# Tuning an antibody against a DUF3781 protein

The target was a DUF3781 domain-containing protein from Lactobacillaceae, possibly just one domain of it.

Target sequence: MPANPELLASIKNQVCYTDLVYQRVNKKLKVDFSRSEIEKLVQDILSDDQTTVEKQGKNYYVSGLAYSTRLTINSFNFRLIAADRL

The binder was an antibody Fv, made of heavy chain (HC) and light chain (LC) variable domains.

Starting design: VH: QVQLQQSGPRLVRPSQTLSLTCAISGDSVSSKSASWSWIRQSPSRGLEWLGRTYYKAQWTDDYAVSVKSRITVNPDTSRNQFTLQLNSVTPEDTALYYCARELRTDNLAGLYIDYWGQGTLVTVSS VL: QSALTQPASVSGSPGQSITISCTGTSSDGVSINFVSWYQQHPDKAPKVLLYEVSKRPSGVSSRFSGSKSGNTASLTISGLQAEDQADYHCSSASLFAPTVFGGGTKLTVL

Co-folded model of the target and the binder:
């Protein structure tokens, strides 16, 4: 998956969260993090130099290899949809 | 001060199950900040992480791909310990086995091992 | 599969500084951000020296320091002493993935 630091920076500045996504992230990653901890994790993944991004359909798929985590982010409104273990 | 005390047999025959116990003092096996793991060491493979168990809302396990079909790590909250079961052992499972506490870092995702058990040398041989 | 690569051995004289490297090996590589370092003397369990690349637990000498560049983490031992002769292991560990260890480095103090 190609690295795209300008796109990652754009996503980092725009990513946003619905109330329901926090519970989904905790379930998918098998952790019990607070909302602020989840947001910090997402920011850290998007800032990491090993992270790559690919747009496929309506979503960005962000591969945070250093964190063994993939983020799915809607490309129109930048809402976090899911975080999955790689 | 946390201490990890290992126990279990030193000789296991091929095809049998290797079982080791790690008793914890100074912490709880259900601690939210810790994961409890087994690691082995051999001259040919060095340190090899086998798996962990941890409690976050429920008990969760992670296992190394190389052993995941044969391994179980079980917490025991009533005795404050955790066990290793490794099924169908072969001589290649001969190693020095350690239990360990993996402690969560400030970076939420990261872990490091801050306490190791004393080690149990297990020989798999007929 | 992903692994951490360490040199098999390094050596140095008392008072010198030495550095041990730990490199992730692929695009599917292991996180260098979560590297920890362990010292192991003969017939003893390993002991943590550093975690999260450069953080030092209480009681560990400031002679041990860590850094990273690219996909390589480094342990530096300054003011080398005879008791530093040991095996040194790097590891990467997180809740989201299996823990991995490097192959280990034997440090000889000359």
């Amino acid at each position: 998956m190609p690295a795209n630091p300008e796109l990652l920076a754009s996503i980092k500045n725009q990513v946003c969260y619905t109330d329901l996504v926090y519970q989904r992230v905790n379930k998918k990653l098998k952790v019990d993090f607070s909302r602020s901890e989840i947001e910090k994790l997402v920011q850290d993944i998007l800032s990491d130099d090993q992270t790559t991004v690919e747009k496929q359909g309506k979503n960005y798929y962000v591969s945070g290899l250093a964190y063994s985590t993939r983020l799915t982010i809607n490309s129109f409104n930048f809402r976090l949809i899911a975080a999955d273990r790689l | 001060q946390v201490q990890l005390q290992q126990s279990g047999p030193r000789l296991v025959r091929p095809s049998q199950t290797l079982s080791l116990t790690c008793a914890i003092s100074g912490d709880s096996v259900s601690s939210k900040s810790a994961s409890w793991s087994w690691i082995r060491q051999s001259p040919s493979r060095g340190l090899e992480w086998l798996g962990r168990t941890y409690y976050k809302a429920q008990w969760t396990d992670d296992y190394a791909v190389s052993v995941k079909s044969r391994i179980t790590v079980n917490p025991d909250t009533s005795r404050n310990q955790f066990t290793l079961q490794l099924n169908s052992v072969t001589p290649e499972d001969t190693a020095l086995y350690y239990c360990a506490r993996e402690l969560r870092t400030d970076n939420l995702a990261g872990l490091y091992i801050d306490y190791w058990g004393q080690g149990t040398l297990v020989t798999v041989s007929s | 599969q992903s692994a951490l690569t360490q040199p098999a051995s390094v050596s140095g004289s008392p008072g010198q500084s030495i550095t041990i490297s730990c490199t992730g090996t692929s695009s599917d590589g292991v996180s260098i951000n979560f590297v920890s370092w362990y010292q192991q003397h003969p017939d003893k369990a390993p002991k943590v020296l550093l975690y999260e690349v450069s953080k030092r637990p209480s009681g560990v000498s400031s002679r041990f320091s860590g850094s990273k560049s690219g996909n390589t983490a480094s342990l530096t031992i300054s003011g080398l002493q005879a008791e530093d002769q040991a095996d040194y292991h790097c590891s990467s560990a997180s809740l989201f993935a299996p823990t991995v260890f490097g192959g280990g480095t034997k440090l000889t103090v000359l």

Numbering runs sequentially along each chain, and residue numbers without HC or LC belong to the target. Every structure and binding effect described here came from computation rather than measurement.

The site mixed nonpolar and aromatic residues, including Leu29, Val31, Phe33, Leu41 and Tyr67, with charged ones such as Lys30, Glu37, Asp48 and Arg85. In the starting model, LC Phe96 and HC Leu108 supplied nonpolar packing, while Arg85 formed a salt bridge with HC Asp62 and a hydrogen bond with HC Tyr54. Each variant was made from, and compared with, the best design so far: the incumbent.

## 1. HC Ala109 to Gln

HC Ala109, in the CDR-H3 loop, only grazed Tyr67. Changing it to glutamine was predicted to diminish binding. No reliable pose emerged, so crowding by the longer side chain is only a possibility.

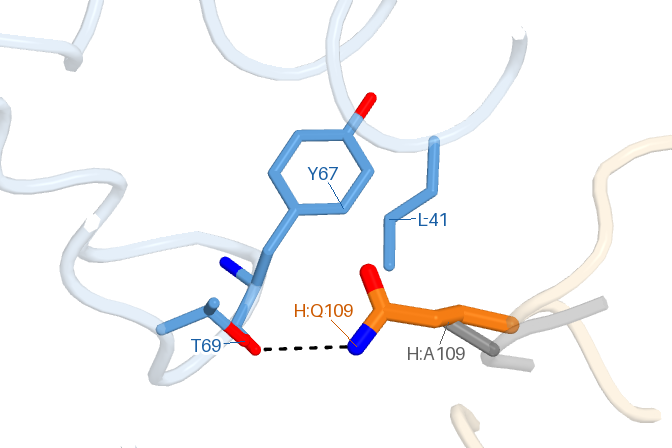
HC Ala109 to Gln, with the old side chain in gray, the new one in orange, and target residues Leu41, Tyr67 and Thr69 in blue. In every panel, a dashed line is a polar contact in that particular model; the description keeps to bonds found in a majority of the models.

## 2. HC Asn107 to Leu

In the same loop, HC Asn107 brushed Asp44 and Tyr67. The leucine variant was a poorer predicted binder. Its placement was uncertain, though a small polar amide may suit the neighborhood of Asp44 better than a hydrocarbon.

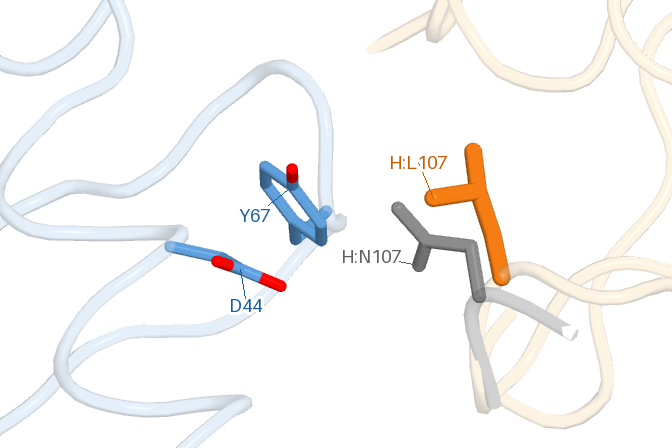
HC Asn107 to Leu, beside Asp44 and Tyr67.

## 3. HC Lys32 to Arg

HC Lys32, in CDR-H1, had no consistent contact with the target. Arginine, which keeps the positive charge, was predicted to be damaging. The complex could not be modelled with confidence, and the contacts offered no explanation.

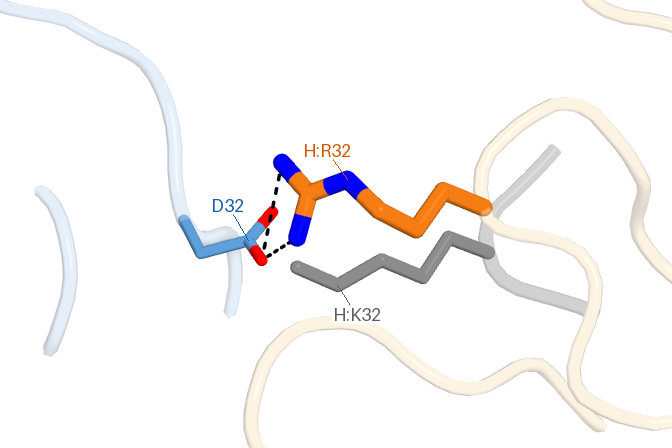
HC Lys32 to Arg, shown with the target's Asp32.

## 4. HC Lys56 to Leu

HC Lys56, in CDR-H2, rested against Val31. Leucine was predicted to boost binding greatly, and this variant became the incumbent.

The leucine packed against both Val31 and Asp32. Next door, the backbone of HC Ala57 gained a hydrogen bond to Asp32, and LC Phe96 picked up contact with Arg85. Leucine probably suited the nonpolar Val31 because it could cover that surface without pulling a charged group away from water, perhaps letting the loop settle closer.

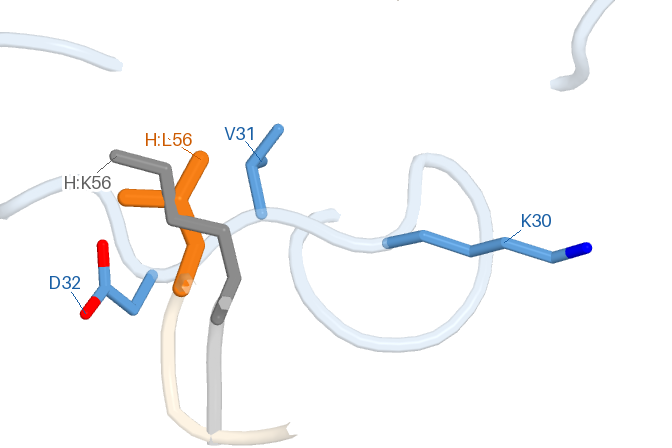
HC Lys56 to Leu, with Lys30, Val31 and Asp32.

## 5. LC Phe96 to Pro

In the new incumbent, LC Phe96 of CDR-L3 lay against Leu29, Leu41 and Arg85. Proline was predicted to be severely damaging. There was no trustworthy pose, but removing the aromatic ring likely cost packing, and proline may also have constrained the loop.

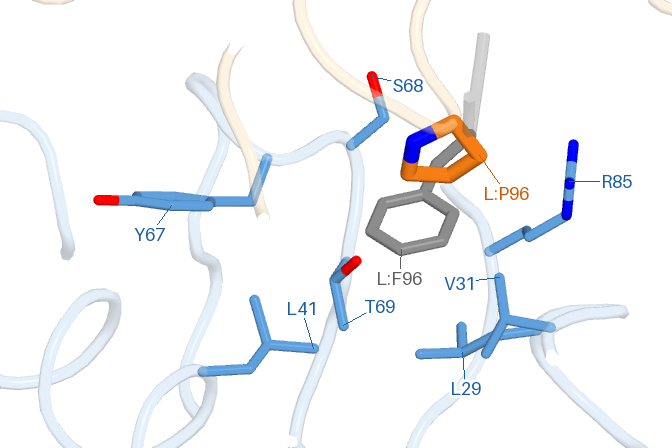
LC Phe96 to Pro, among residues including Leu29, Leu41 and Arg85.

## 6. LC Phe96 to Val

This mutation put valine where the ring had met Leu29, Leu41 and Arg85. The result was a far poorer predicted binder, with no dependable pose. Valine is nonpolar but presumably too short to span those residues.

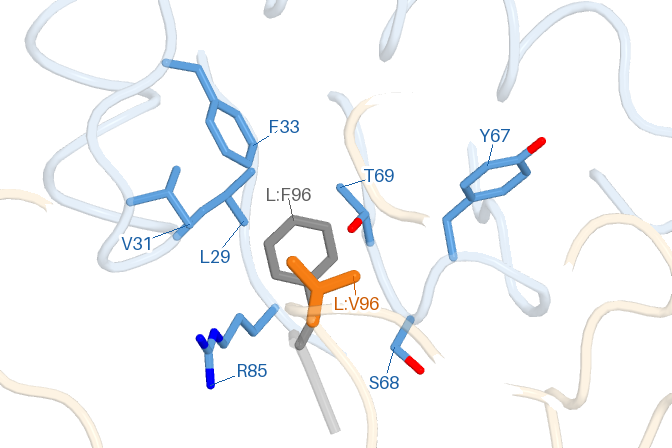
LC Phe96 to Val, with neighbors including Leu29, Phe33 and Arg85.

## 7. HC Asn107 to Tyr

HC Asn107 still made only glancing contact with Asp44 and Tyr67. Tyrosine was predicted to diminish binding.

The new ring just reached Lys40, and LC Phe96 gained contact with Val31. However, hydrogen bonds disappeared between HC Tyr54 and the Lys30 backbone, HC Ala57 and Asp32, and LC Asn33 and Asp48. Such scattered losses suggest that the bulkier residue shifted the whole antibody.

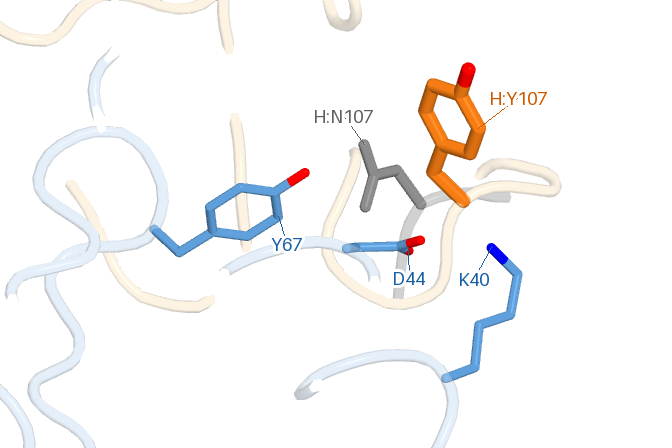
HC Asn107 to Tyr, near Lys40, Asp44 and Tyr67.

## 8. LC Phe96 to Ser

Serine replaced the phenylalanine that touched Leu29, Leu41 and Arg85. This was predicted to diminish binding sharply. The variant could not be placed reliably, and a small polar side chain probably left the leucines uncovered.

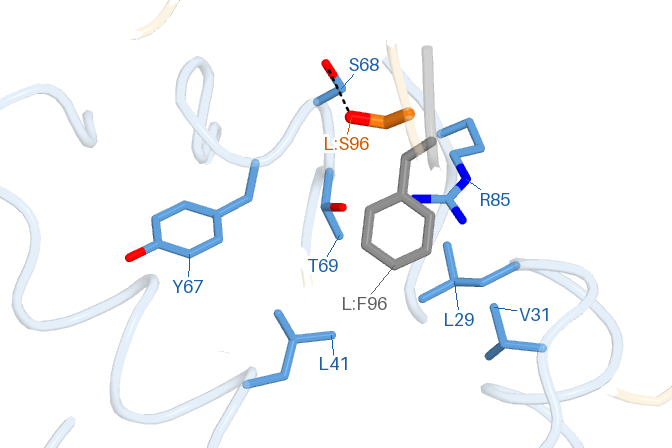
LC Phe96 to Ser, in a view including Leu29, Leu41 and Arg85.

## 9. LC Phe96 to Met

Methionine took the ring's place beside Leu29, Leu41 and Arg85. The variant was a poorer predicted binder.

Methionine kept only the Arg85 contact. CDR-H2 also loosened, losing the HC Tyr54 hydrogen bond to Lys30, HC Leu56 packing against Asp32, and the HC Ala57 backbone bond. A long, flexible nonpolar chain seemed only a partial substitute for a flat ring.

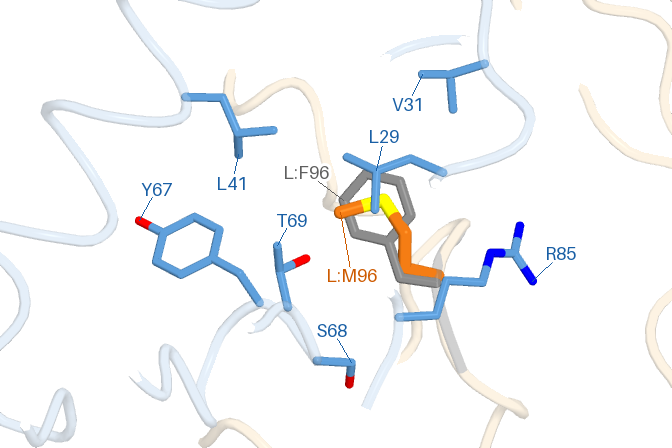
LC Phe96 to Met, with Leu29, Leu41 and Arg85 among the residues shown.

## 10. HC Leu108 to Phe

HC Leu108, in CDR-H3, sat against Phe33 and Glu37. Phenylalanine was predicted to be damaging.

It kept those partners and added Lys40, while LC Phe96 gained Val31 and HC Ala57 lost its hydrogen bond to Asp32. The larger side chain may have propped the interface apart, so touching more residues need not mean a better fit.

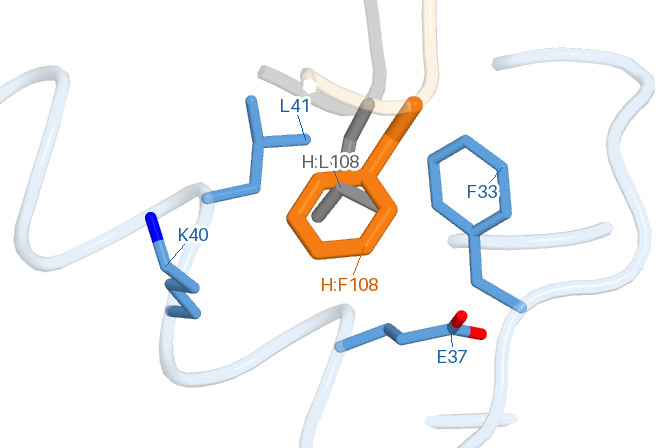
HC Leu108 to Phe, with Phe33, Glu37, Lys40 and Leu41.

## 11. HC Ala57 to Asn

HC Ala57, in CDR-H2, packed against Asp32 and hydrogen-bonded to it through the backbone. Asparagine made for a poorer predicted binder. The packing survived and LC Phe96 gained Val31, but the hydrogen bond went. The amide may have given up water without finding a bonding partner.

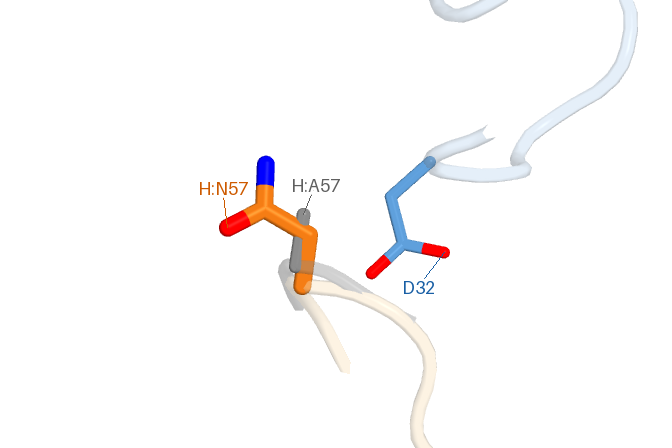
HC Ala57 to Asn, beside Asp32.

## 12. HC Leu108 to Tyr

Here tyrosine replaced the leucine that contacted Phe33 and Glu37. The mutation was predicted to be highly damaging.

The contact changes matched those for phenylalanine, including the added Lys40 and the lost HC Ala57 bond, so they did not explain the larger penalty. Partly burying an unpaired hydroxyl is one possible cause.

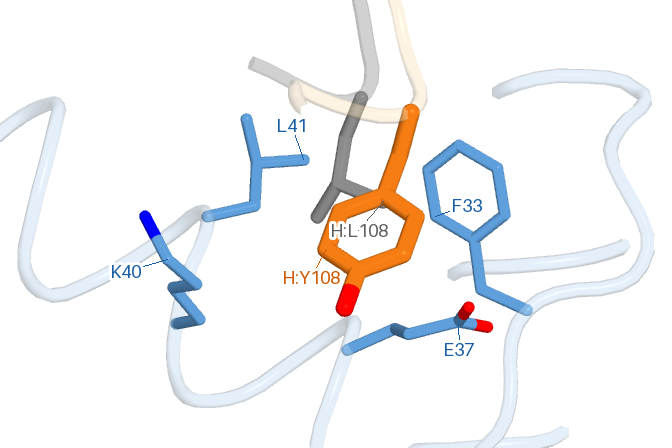
HC Leu108 to Tyr, with Phe33, Glu37, Lys40 and Leu41.

## 13. HC Ala57 to Leu

HC Ala57, with its packing and backbone bond to Asp32, was changed to leucine. This was predicted to be tolerated, with binding about the same, and the incumbent stayed.

As with asparagine, the packing remained, the hydrogen bond vanished and LC Phe96 gained Val31. Losing that bond was therefore not always costly, and leucine's extra nonpolar surface may have compensated.

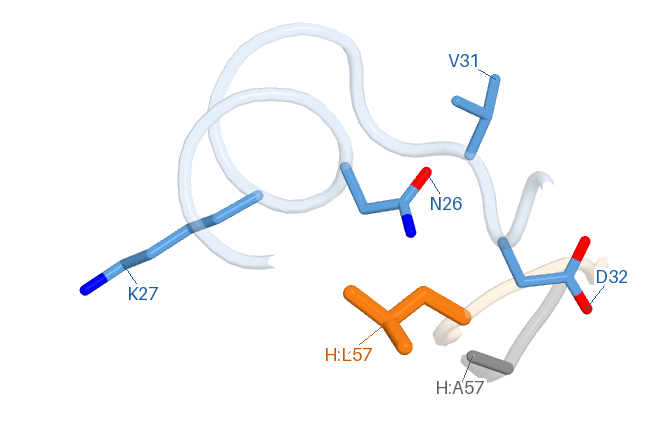
HC Ala57 to Leu, with Asn26, Lys27, Val31 and Asp32.

## 14. LC Phe96 to Leu

Leucine stood in for the ring that spanned Leu29, Leu41 and Arg85. It was predicted to diminish binding.

The new side chain held on to Leu29 and reached Tyr67, but missed Leu41 and Arg85, and HC Ala57 let go of Asp32. Like methionine, it apparently filled enough of the space to soften the penalty without reproducing the ring's shape.

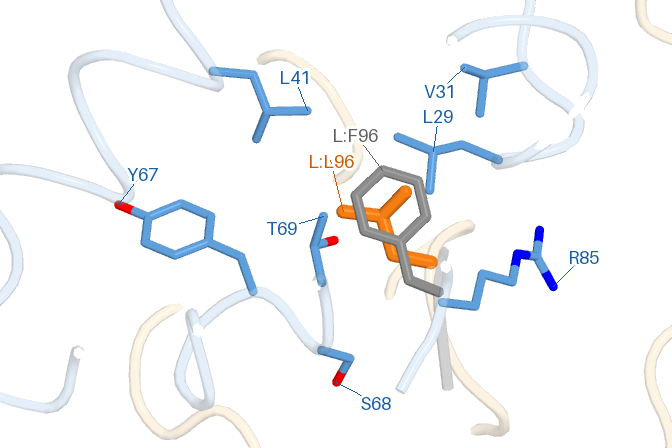
LC Phe96 to Leu, among residues including Leu29, Tyr67 and Arg85.

## 15. LC Phe96 to Glu

Glutamate introduced a negative charge where phenylalanine had contacted Leu29, Leu41 and Arg85. This variant was a much poorer predicted binder and had no convincing pose. Any attraction to Arg85 was probably outweighed by the cost of placing a carboxylate among nonpolar residues.

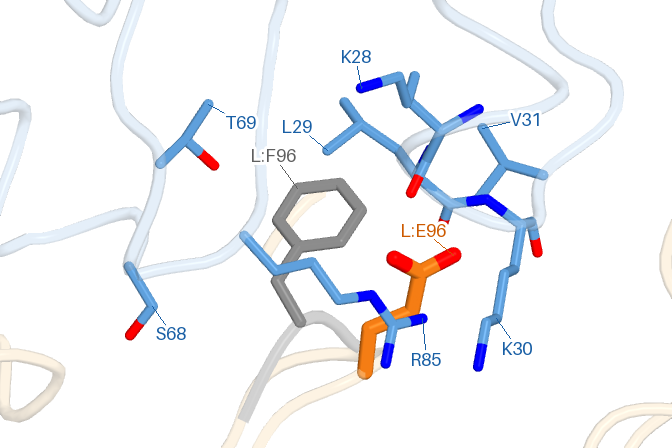
LC Phe96 to Glu, laid onto the incumbent's pose, with residues including Leu29, Lys30 and Arg85.

## 16. LC Phe34 to Met

LC Phe34, in CDR-L1, leaned on Ala66 and Tyr67. Methionine was predicted to be advantageous, and the mutation joined HC Leu56 in a new incumbent.

Methionine kept both partners while its neighbors gained new ones. LC Ser31 packed against Leu65, the LC Ile32 backbone hydrogen-bonded to Gln50, and LC Asn33 bonded to Asp49. In exchange, LC Leu95 lost its backbone bond to Arg85 and LC Phe96 lost Leu41. The slimmer, more flexible side chain may have let CDR-L1 lie closer to the target.

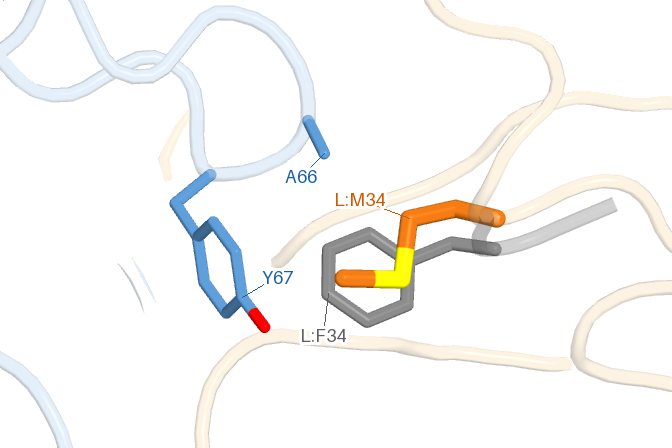
LC Phe34 to Met, beside Ala66 and Tyr67.

## 17. HC Asn107 to Leu

In this incumbent, HC Asn107 packed against Tyr67. Leucine, tried in the new background, was again predicted to diminish binding.

It lay against Asp44 instead. HC Leu56 gained Phe33, HC Gln58 gained Lys30 and HC Leu108 gained Leu41, but LC Ser31 lost its hydrogen bond to Gln50 and its packing with Leu65 and Ala66. The antibody may have tilted toward its heavy chain, leaving a hydrocarbon against a charge and weakening the CDR-L1 contacts.

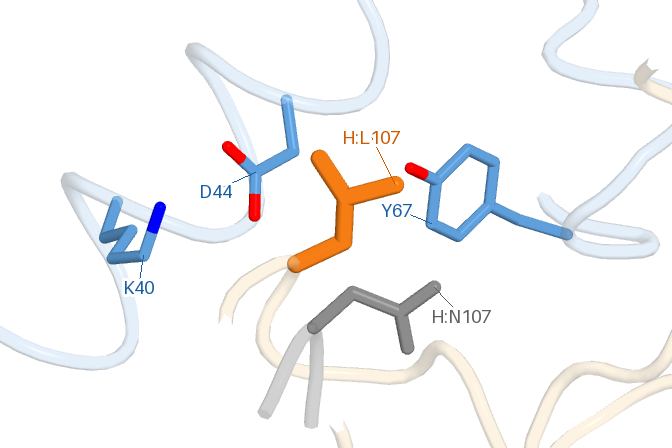
HC Asn107 to Leu, with Lys40, Asp44 and Tyr67.

## 18. LC Ser26 to Gly

LC Ser26, in CDR-L1, skimmed Leu65. Glycine was predicted to be neutral for binding and was not carried forward. It made the same faint contact, suggesting that the serine side chain contributed little.

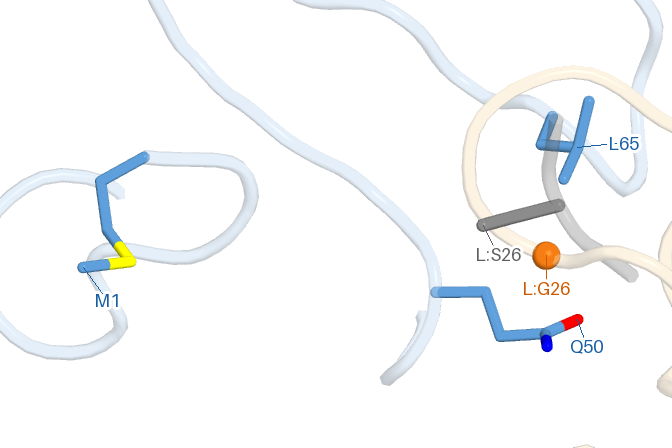
LC Ser26 to Gly, with Met1, Gln50 and Leu65.

## The resulting design

The best design was variant 16, which combined HC Lys56 to Leu with LC Phe34 to Met. It was a far better predicted binder than the start, although confidence in its modelled interface was only moderate.

Final design: VH: QVQLQQSGPRLVRPSQTLSLTCAISGDSVSSKSASWSWIRQSPSRGLEWLGRTYYLAQWTDDYAVSVKSRITVNPDTSRNQFTLQLNSVTPEDTALYYCARELRTDNLAGLYIDYWGQGTLVTVSS VL: QSALTQPASVSGSPGQSITISCTGTSSDGVSINMVSWYQQHPDKAPKVLLYEVSKRPSGVSSRFSGSKSGNTASLTISGLQAEDQADYHCSSASLFAPTVFGGGTKLTVL

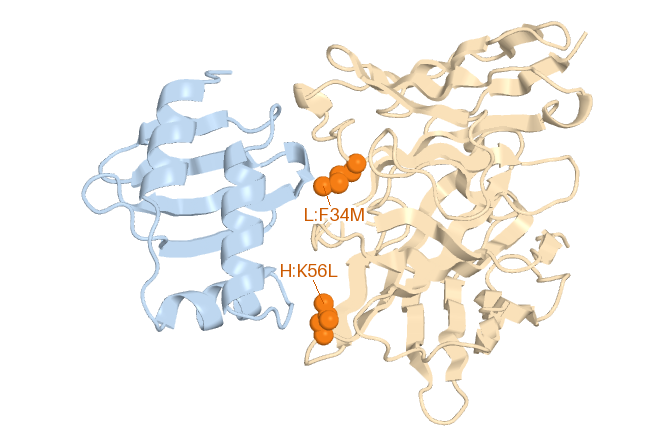
The whole final complex, with the target in pale blue, the binder in pale orange, and the changed side chains, HC Leu56 and LC Met34, as orange spheres.

## What this target wants from a binder

The predictions favored nonpolar side chains matched in shape to each patch. That meant phenylalanine at LC 96 against Leu29, Val31 and Arg85; leucine at HC 56 against Val31 and Asp32; leucine at HC 108 against Phe33 and Glu37; and flexible methionine at LC 34 against Ala66 and Tyr67.

Polar contacts completed the modelled interface. HC Tyr54 and HC Asp62 held Arg85, HC Lys32 and the HC Ala57 backbone engaged Asp32, and LC residues 31 to 33 bonded to the loop from Asp48 to Gln50, helped by LC Lys68 and LC Asn71. Most of these positions were never mutated, so their individual worth remained untested.

The predictions disfavored every replacement tried for LC Phe96, especially small, polar or charged ones. They also argued against aromatic rings at HC 108, leucine or tyrosine in place of HC Asn107, glutamine at HC 109, asparagine at HC 57 and arginine at HC 32. Overall, they favored side chains that seemed to let neighboring residues reach the target over those that simply added bulk.